# Substitutions in a nanobody against a Bro-N domain-containing protein

The target is a Bro-N domain-containing protein from Bacteroidales.

Target sequence: MENRGYITITGLENKDEQPIVSVKIENGNVWMTKHELARLFGVFVQTIDANVRSIFKSRLLYDGDVTTTEKQDKSIVTYYNLEAIIFLSFRINTYCTKLFREWVLNSLCEHKRLQEKKPEVLVVFNPGSNRTTISYN

Starting nanobody, numbered sequentially along its chain: ELQLVESGGGLVQAGGSLTVSCAASGFDISYNIMHWSRQAPGKERELVATIDLLGEEGYADTVKGRFTISRDNAKNTLYLQMNSLKPEDTAMYYCARQAPGLDLSYYWGQGTQVTVSG

A model of the two together, with the target as the first chain:
């Protein structure tokens, strides 16, 4: 699957560096496999499986709304969209999910401020940098 | 600089116990997936035990019930407690780090030799 966006967390390899969450949204979404989410959040894939099943069983989300599948070689690969990823990040409690949840909340708050006020500098986190970079669209 | 230094290997009799250690520096083990792997002469390296950021433990079937992975976050040190050792457990034991995120490679230590006789 091409142009599916990404979520990465960098800076975890050095305890003296501030971690950076980088998100690229493509076509209004991000699509990730359960194995990618396990690596992102630092958990076993079985933890992702259990939480996804719980979310769908409870009808908090419907799999038809937040998943898509693609045949790759000899298997079918399932991708989870940004909404599912955000739900997972609130159900799983690791340092990595905390960093991602903080990114989500900051992004929402910055978006709201821009809509309610005259244009001002937007603080944006960039991959591979210890400093916040200012950017406009 | 990132470093993983294994220690505590040695010669032990079959049925005995041994604990190997991995001292990590340059990163925080509690924010990383940590592994123990082993490689016997003439064989491929195999995963032995894993601990994730939740502290959940995973084991290869060949060691389940006999080996225990643990970590001490204050000492930034990973452990493998090996009980009921068998000659088949003879191998070089490696500590490894896998950072969360996509496309990150493993860091491996130099290894510590464990030899089980009898």
């Amino acid at each position: 699957m091409e142009n599916r966006g990404y979520i990465t967390i960098t800076g975890l390899e050095n305890k003296d560096e501030q971690p950076i969450v980088s998100v690229k949204i493509e076509n209004g979404n991000v699509w990730m496999t359960k194995h990618e989410l396990a690596r992102l959040f630092g958990v076993f894939v079985q933890t992702i499986d259990a939480n996804v099943r719980s979310i769908f069983k409870s009808r908090l989300l419907y799999d038809g709304d937040v998943t898509t599948t693609e045949k790759q070689d000899k298997s079918i690969v399932t991708y989870y969209n940004l909404e599912a990823i955000i739900f997972l990040s609130f159900r799983i409690n690791t340092y990595c999910t905390k960093l991602f949840r903080e990114w989500v909340l900051n992004s929402l708050c910055e978006h709201k401020r821009l809509q309610e006020k005259k244009p001002e500098v937007l603080v944006v986190f960039n991959p591979g940098s210890n400093r916040t970079t200012i950017s406009y669209n | 600089e990132l470093q993983l230094v294994e220690s505590g290997g040695g010669l032990v009799q079959a049925g005995g116990s041994l604990t190997v250690s991995c001292a990590a520096s340059g990163f925080d083990i509690s924010y990383n997936i940590m592994h123990w792997s082993r490689q016997a002469p003439g064989k491929e390296r195999e995963l032995v035990a894993t601990i994730d950021l939740l502290g959940e433990e995973g084991y290869a079937d060949t060691v389940k019930g006999r080996f225990t992975i643990s970590r001490d976050n204050a000492k930034n040190t990973l452990y493998l407690q090996m009980n009921s050792l068998k000659p088949e457990d003879t191998a070089m034991y490696y500590c490894a780090r896998q950072a969360p995120g996509l496309d990150l490679s493993y860091y491996w230590g130099q290894g510590t030799q464990v030899t089980v006789s009898g």

The structures here are computed rather than measured, so every effect on binding is a prediction.

## Trial 1: Y to F at 31, D to E at 52, G to P at 101

Together, these substitutions are predicted to diminish binding. In the starting nanobody, Y31 rests on target Y95, while D52 and G101 hydrogen-bond to the backbone of target F44 and R39, respectively. The variant cannot be placed reliably, and the start remains the incumbent.

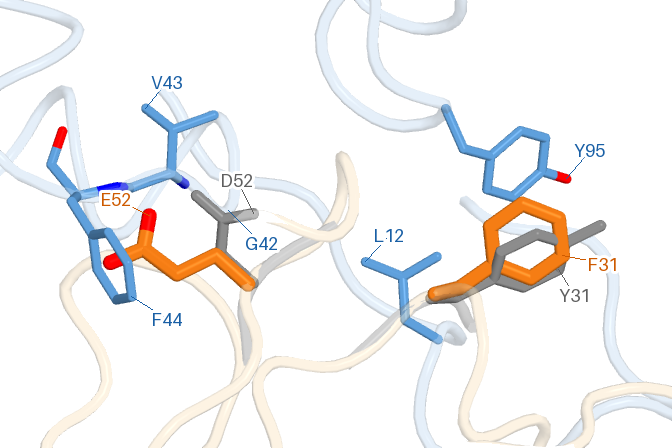
Positions 31 (Y to F) and 52 (D to E), overlaid on the earlier pose near target Y95 and F44, with old side chains gray, new ones orange and target residues blue. Throughout, dashed lines are the polar contacts of just the one model drawn; the discussion ignores those that don't recur across predictions.

## Trial 2: D to T at position 28

This CDR1 substitution is predicted to boost binding and is carried forward. D28 has no steady partner, whereas threonine grazes target K15, and binder R97 gains packing against target E13. Removing a negative charge may ease the approach to that glutamate.

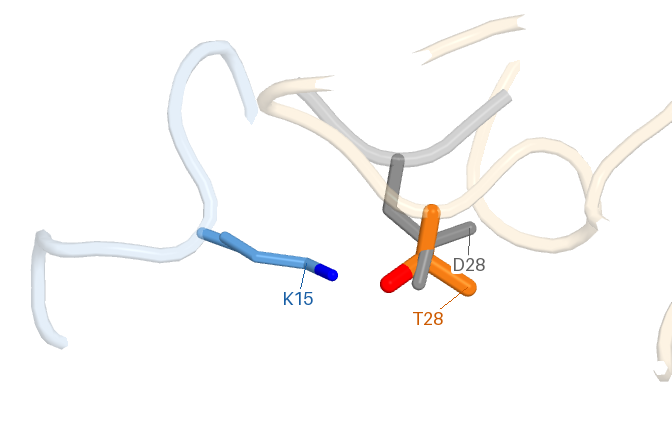
D to T at position 28, beside target K15.

## Trial 3: L to N at position 54

Asparagine here is predicted to diminish binding sharply. The incumbent's L54, in CDR2, lies against target V43, I92 and T94, but the variant has no dependable pose. A polar amide probably suits this largely nonpolar patch poorly.

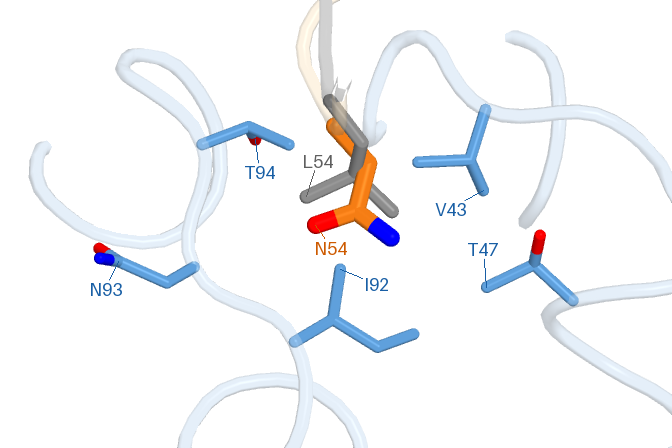
L to N at position 54, near target V43, I92 and T94.

## Trial 4: D to L at position 52

Predicted binding is greatly diminished with leucine. D52, in CDR2, packs against target V43 and F44 and hydrogen-bonds to the F44 backbone. A leucine side chain cannot make that bond, which may explain why the variant's placement is uncertain.

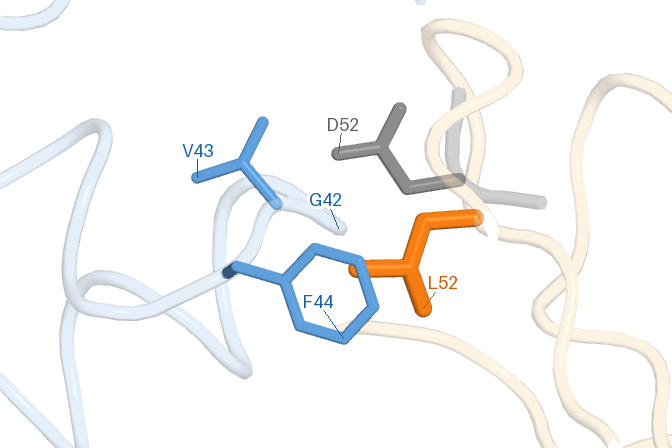
D to L at position 52, beside target V43 and F44.

## Trial 5: D to H at position 52

Histidine is also predicted to diminish binding severely, and no convincing complex emerges. Its ring can form hydrogen bonds, but probably cannot match the compact aspartate's fit against the backbone of target F44.

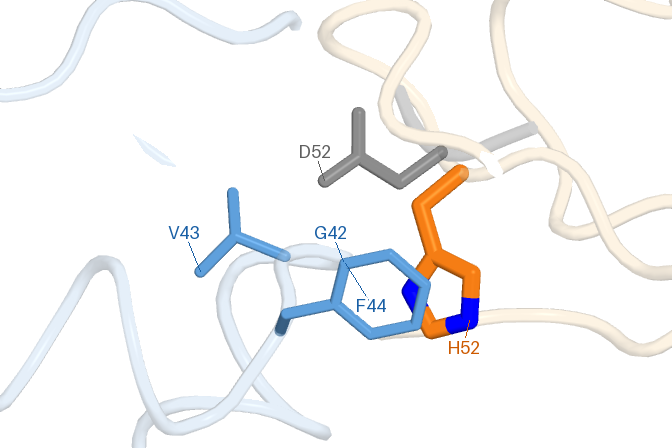
D to H at position 52, beside target V43 and F44.

## Trial 6: F to Y at 27, L to F at 53, R to Y at 97

This combination is predicted to diminish binding. In the incumbent, F27 brushes target E13 and K15, L53 sits against target G42 and T94, and R97 meets target E13. Crowding at 53 or lost charge at 97 could matter, but the pose is unresolved and no substitution is isolated.

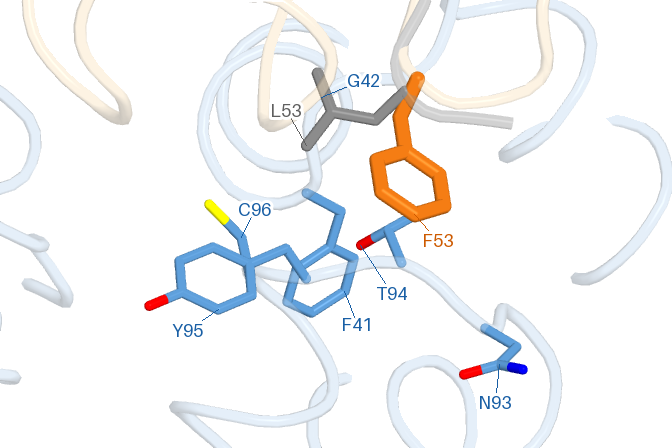
L to F at position 53, near target G42 and T94.

## Trial 7: L to V at position 53

Valine is predicted to diminish binding greatly. L53 packs against target G42 and T94 and shares a backbone hydrogen bond with G42, while the variant finds no clear placement. Valine keeps the backbone groups, so its shorter, beta-branched side chain may pack poorly or distort the loop.

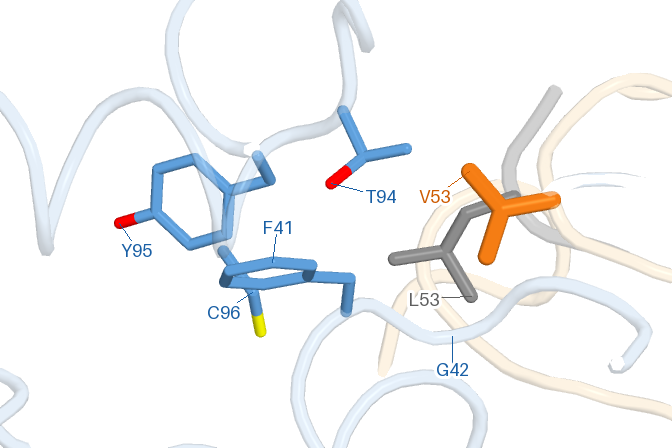
L to V at position 53, near target G42 and T94.

## Trial 8: E to D at 57, G to K at 58, G to I at 101

Modelled binding diminishes with these substitutions. Binder E57 and G58 only skim target F44, whereas G101, in CDR3, bonds backbone to backbone with target R39. Isoleucine might obstruct that close approach, though the pose is unreliable and the other changes could contribute.

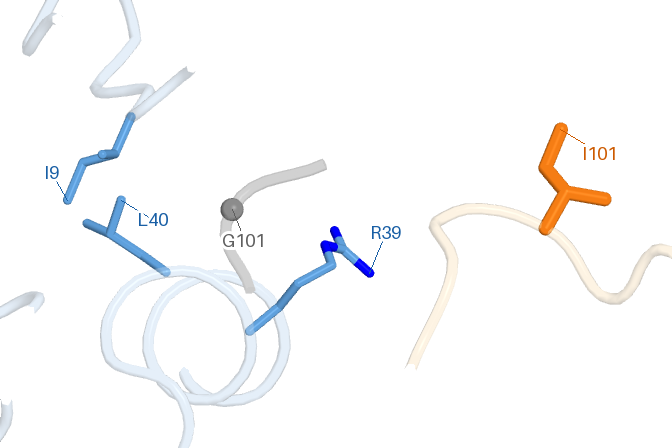
G to I at position 101, overlaid on the earlier pose near target I9, R39 and L40.

## Trial 9: E to R at position 56

This charge reversal in CDR2 is predicted to diminish binding steeply. E56 lies against target F44, and the variant has no trustworthy pose. Arginine's length or positive charge may be responsible, but the packing contact alone does not explain the loss.

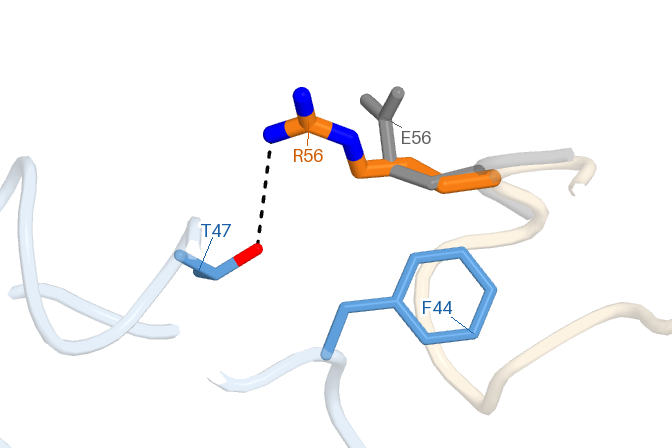
E to R at position 56, near target F44 and T47.

## Trial 10: Y to F at position 31

On its own, this substitution is predicted to diminish binding. Both rings rest against target Y95, so the contacts do not reveal why removing the hydroxyl matters.

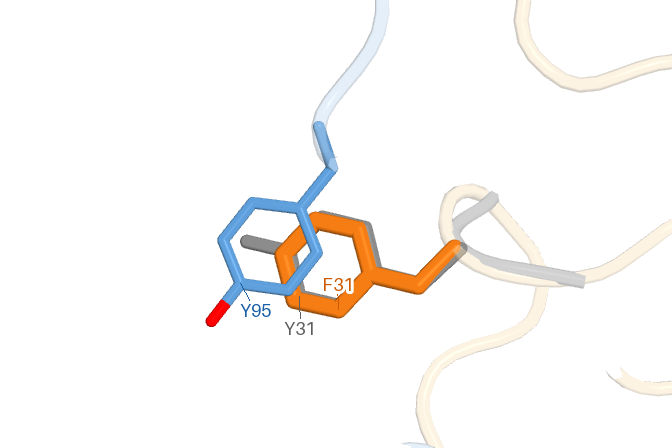
Y to F at position 31, beside target Y95.

## Trial 11: Y to I at position 31

Isoleucine leaves predicted binding essentially unchanged, and the incumbent keeps tyrosine. Either side chain packs against target Y95, suggesting that this contact does not require an aromatic ring.

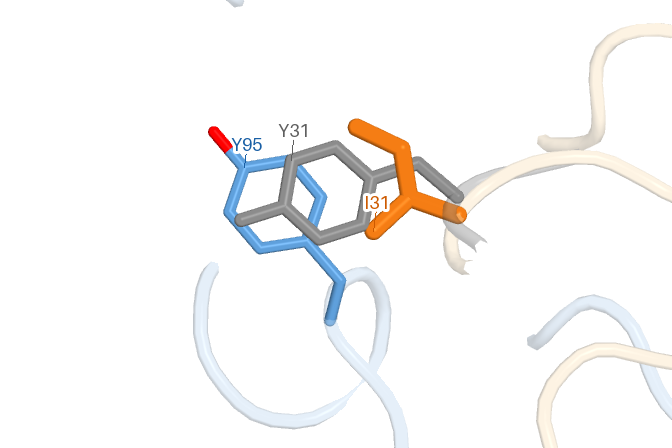
Y to I at position 31, beside target Y95.

## Trial 12: A to T at position 99

Threonine at this CDR3 position is predicted to boost binding, and it joins T28 in the incumbent. Alanine makes no lasting contact, while threonine reaches target L12 and E13. The larger side chain plausibly fills unused space beside that target loop.

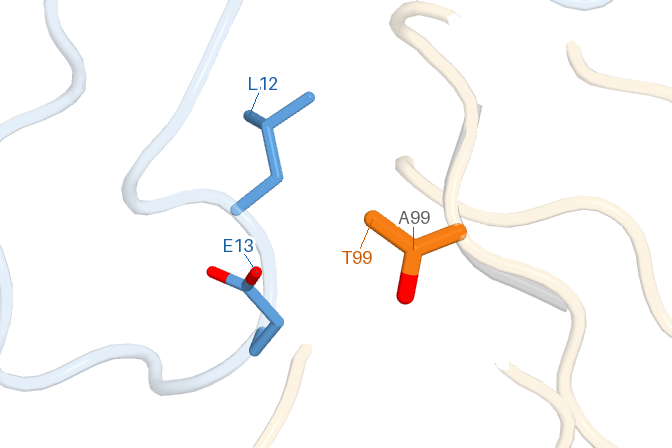
A to T at position 99, beside target L12 and E13.

## Trial 13: L to V at 53, G to P at 101, L to Y at 102

These substitutions are predicted to diminish binding heavily, leaving the pose undetermined. Binder L53 and G101 make backbone bonds to target G42 and R39, while L102 scarcely reaches target T8. Proline restricts the backbone and lacks an amide hydrogen, but trial 7 suggests that valine alone could account for the loss.

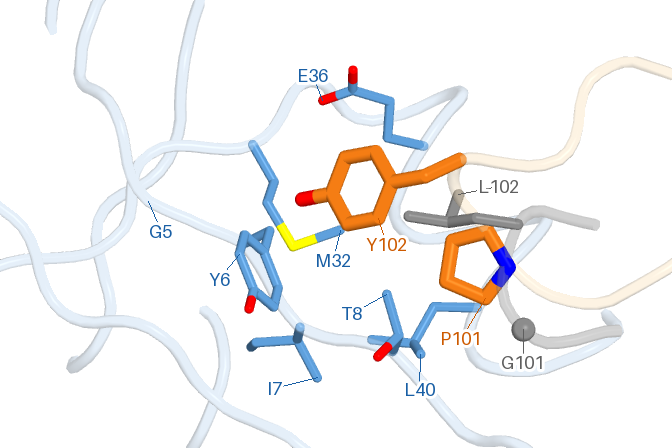
G to P at position 101 and L to Y at position 102, near target I7, T8, E36 and L40.

## Trial 14: P to R at position 100

Arginine in this part of CDR3 is predicted to diminish binding. Proline sits against target G42 and C96, whereas arginine lies against target I9 and L12. Binder F27 gains packing with target E13, and L102 replaces G101 as the hydrogen-bond partner of target R39. Meanwhile, binder L54 loses target I92 and binder T99 loses target L12. Proline's rigidity probably maintains a more favorable loop shape.

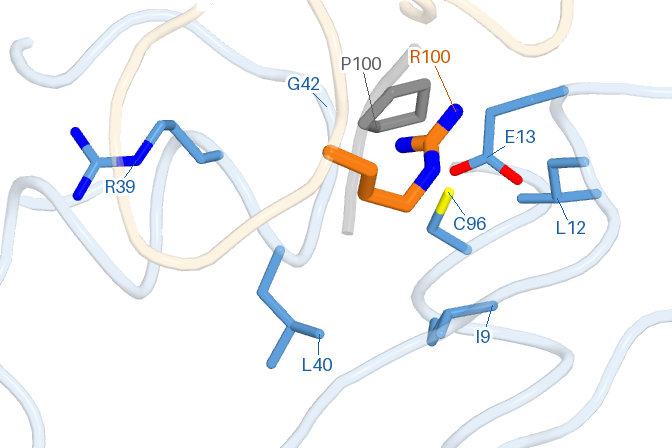
P to R at position 100, among target I9, L12, G42 and C96.

## Trial 15: L to V at position 53

With T99 now present, valine is again predicted to diminish binding greatly, and no reliable complex results. The added CDR3 packing apparently cannot make up for leucine's fit against target G42 and T94.

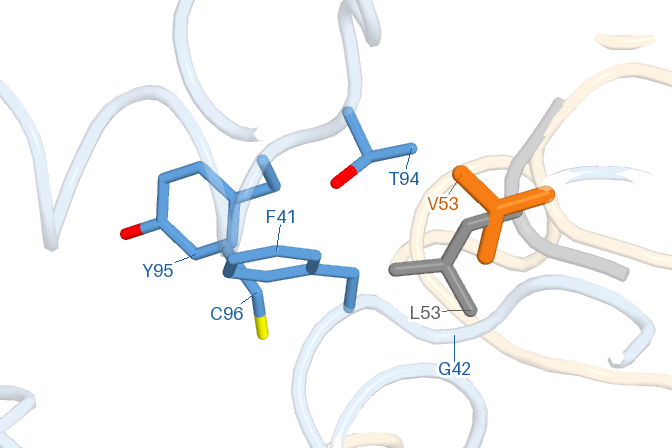
L to V at position 53, near target G42, T94 and C96.

## Trial 16: L to D at position 54

Aspartate sharply diminishes predicted binding, and the variant's position is uncertain. Putting a charge where leucine covers target V43, I92 and T94 would likely be costly. As with asparagine, the result suggests a need for a nonpolar side chain.

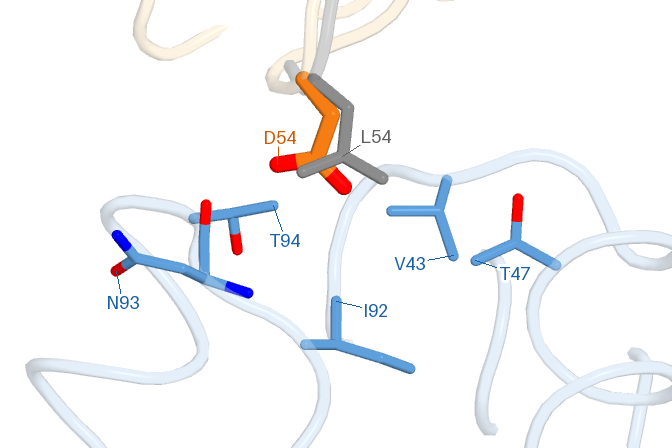
L to D at position 54, overlaid on the earlier pose near target V43, I92 and T94.

## Trial 17: Y to S at 31, E to D at 56, L to P at 104

Together, these substitutions are predicted to boost binding greatly, and all enter the incumbent. The smaller S31 still packs against target Y95, and D56 keeps both the negative charge and the contact with target F44. P104, in CDR3, gives up leucine's packing against target R39.

Elsewhere, binder R97 gains a salt bridge with target E13, and binder I33 loses contact with target G42. The loops may settle in a way that favors the charge pair, but no single substitution can take the credit.

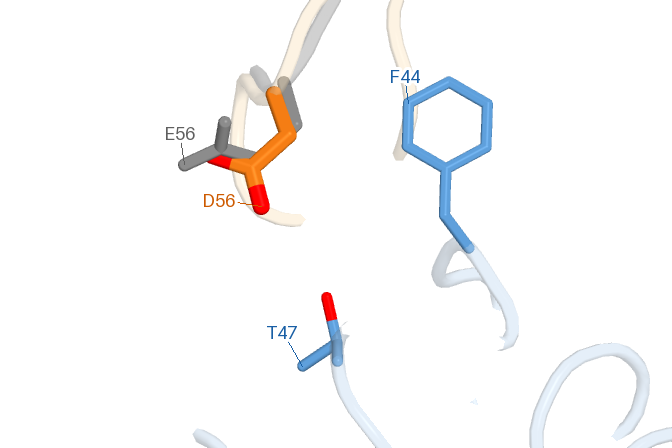
E to D at position 56, near target F44 and T47.

## Trial 18: S to I at 31, D to W at 52, T to S at 99

This set is predicted to diminish binding severely, with no credible pose. In the incumbent, S31 meets target Y95, D52 bonds to the backbone of target F44, and T99 lightly touches target L12 and E13. Earlier losses at 52 make bulky tryptophan the likeliest cause, though it is not tested alone.

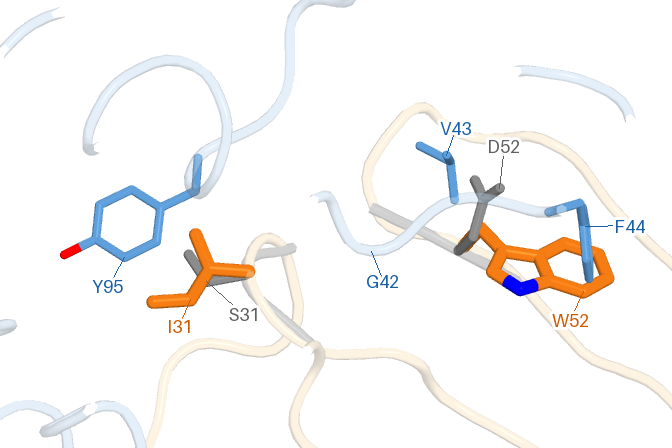
D to W at position 52 and S to I at position 31, overlaid on the earlier pose near target F44 and Y95.

## The final design

The best design comes from trial 17 and is predicted to bind far better than the start. It carries D to T at position 28, Y to S at 31, E to D at 56, A to T at 99 and L to P at 104.

Final sequence: ELQLVESGGGLVQAGGSLTVSCAASGFTISSNIMHWSRQAPGKERELVATIDLLGDEGYADTVKGRFTISRDNAKNTLYLQMNSLKPEDTAMYYCARQTPGLDPSYYWGQGTQVTVSG

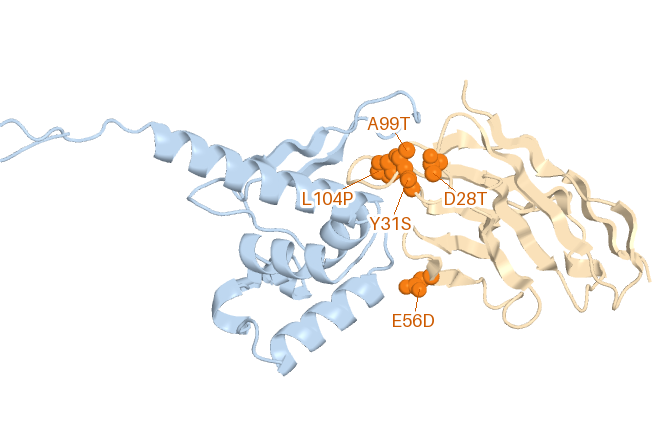
The final complex, with the target pale blue, the binder pale orange and side chains that differ from the start as orange spheres.

## What this target wants from a binder

The predictions favor a CDR2 closely fitted to target G42, V43, F44 and T94. That means aspartate at binder position 52 to bond with the target backbone, leucines at 53 and 54 for packing, and an acidic residue at 56.

In CDR3, they favor R97 paired with target E13, proline at 100 against target L12 and C96, and G101 bonded to the backbone of target R39, although 97 and 101 are changed only in combinations. Threonine is preferred to alanine at 99, and to aspartate at 28 in CDR1. Position 31 reaches target Y95 with varied side chains, and serine is favored there in company with D56 and P104.

The models argue against leucine or histidine at 52, valine at 53, asparagine or aspartate at 54, arginine at 56 or 100, and phenylalanine at 31. Even a conservative substitution can greatly diminish predicted binding where CDR2 meets the target's backbone.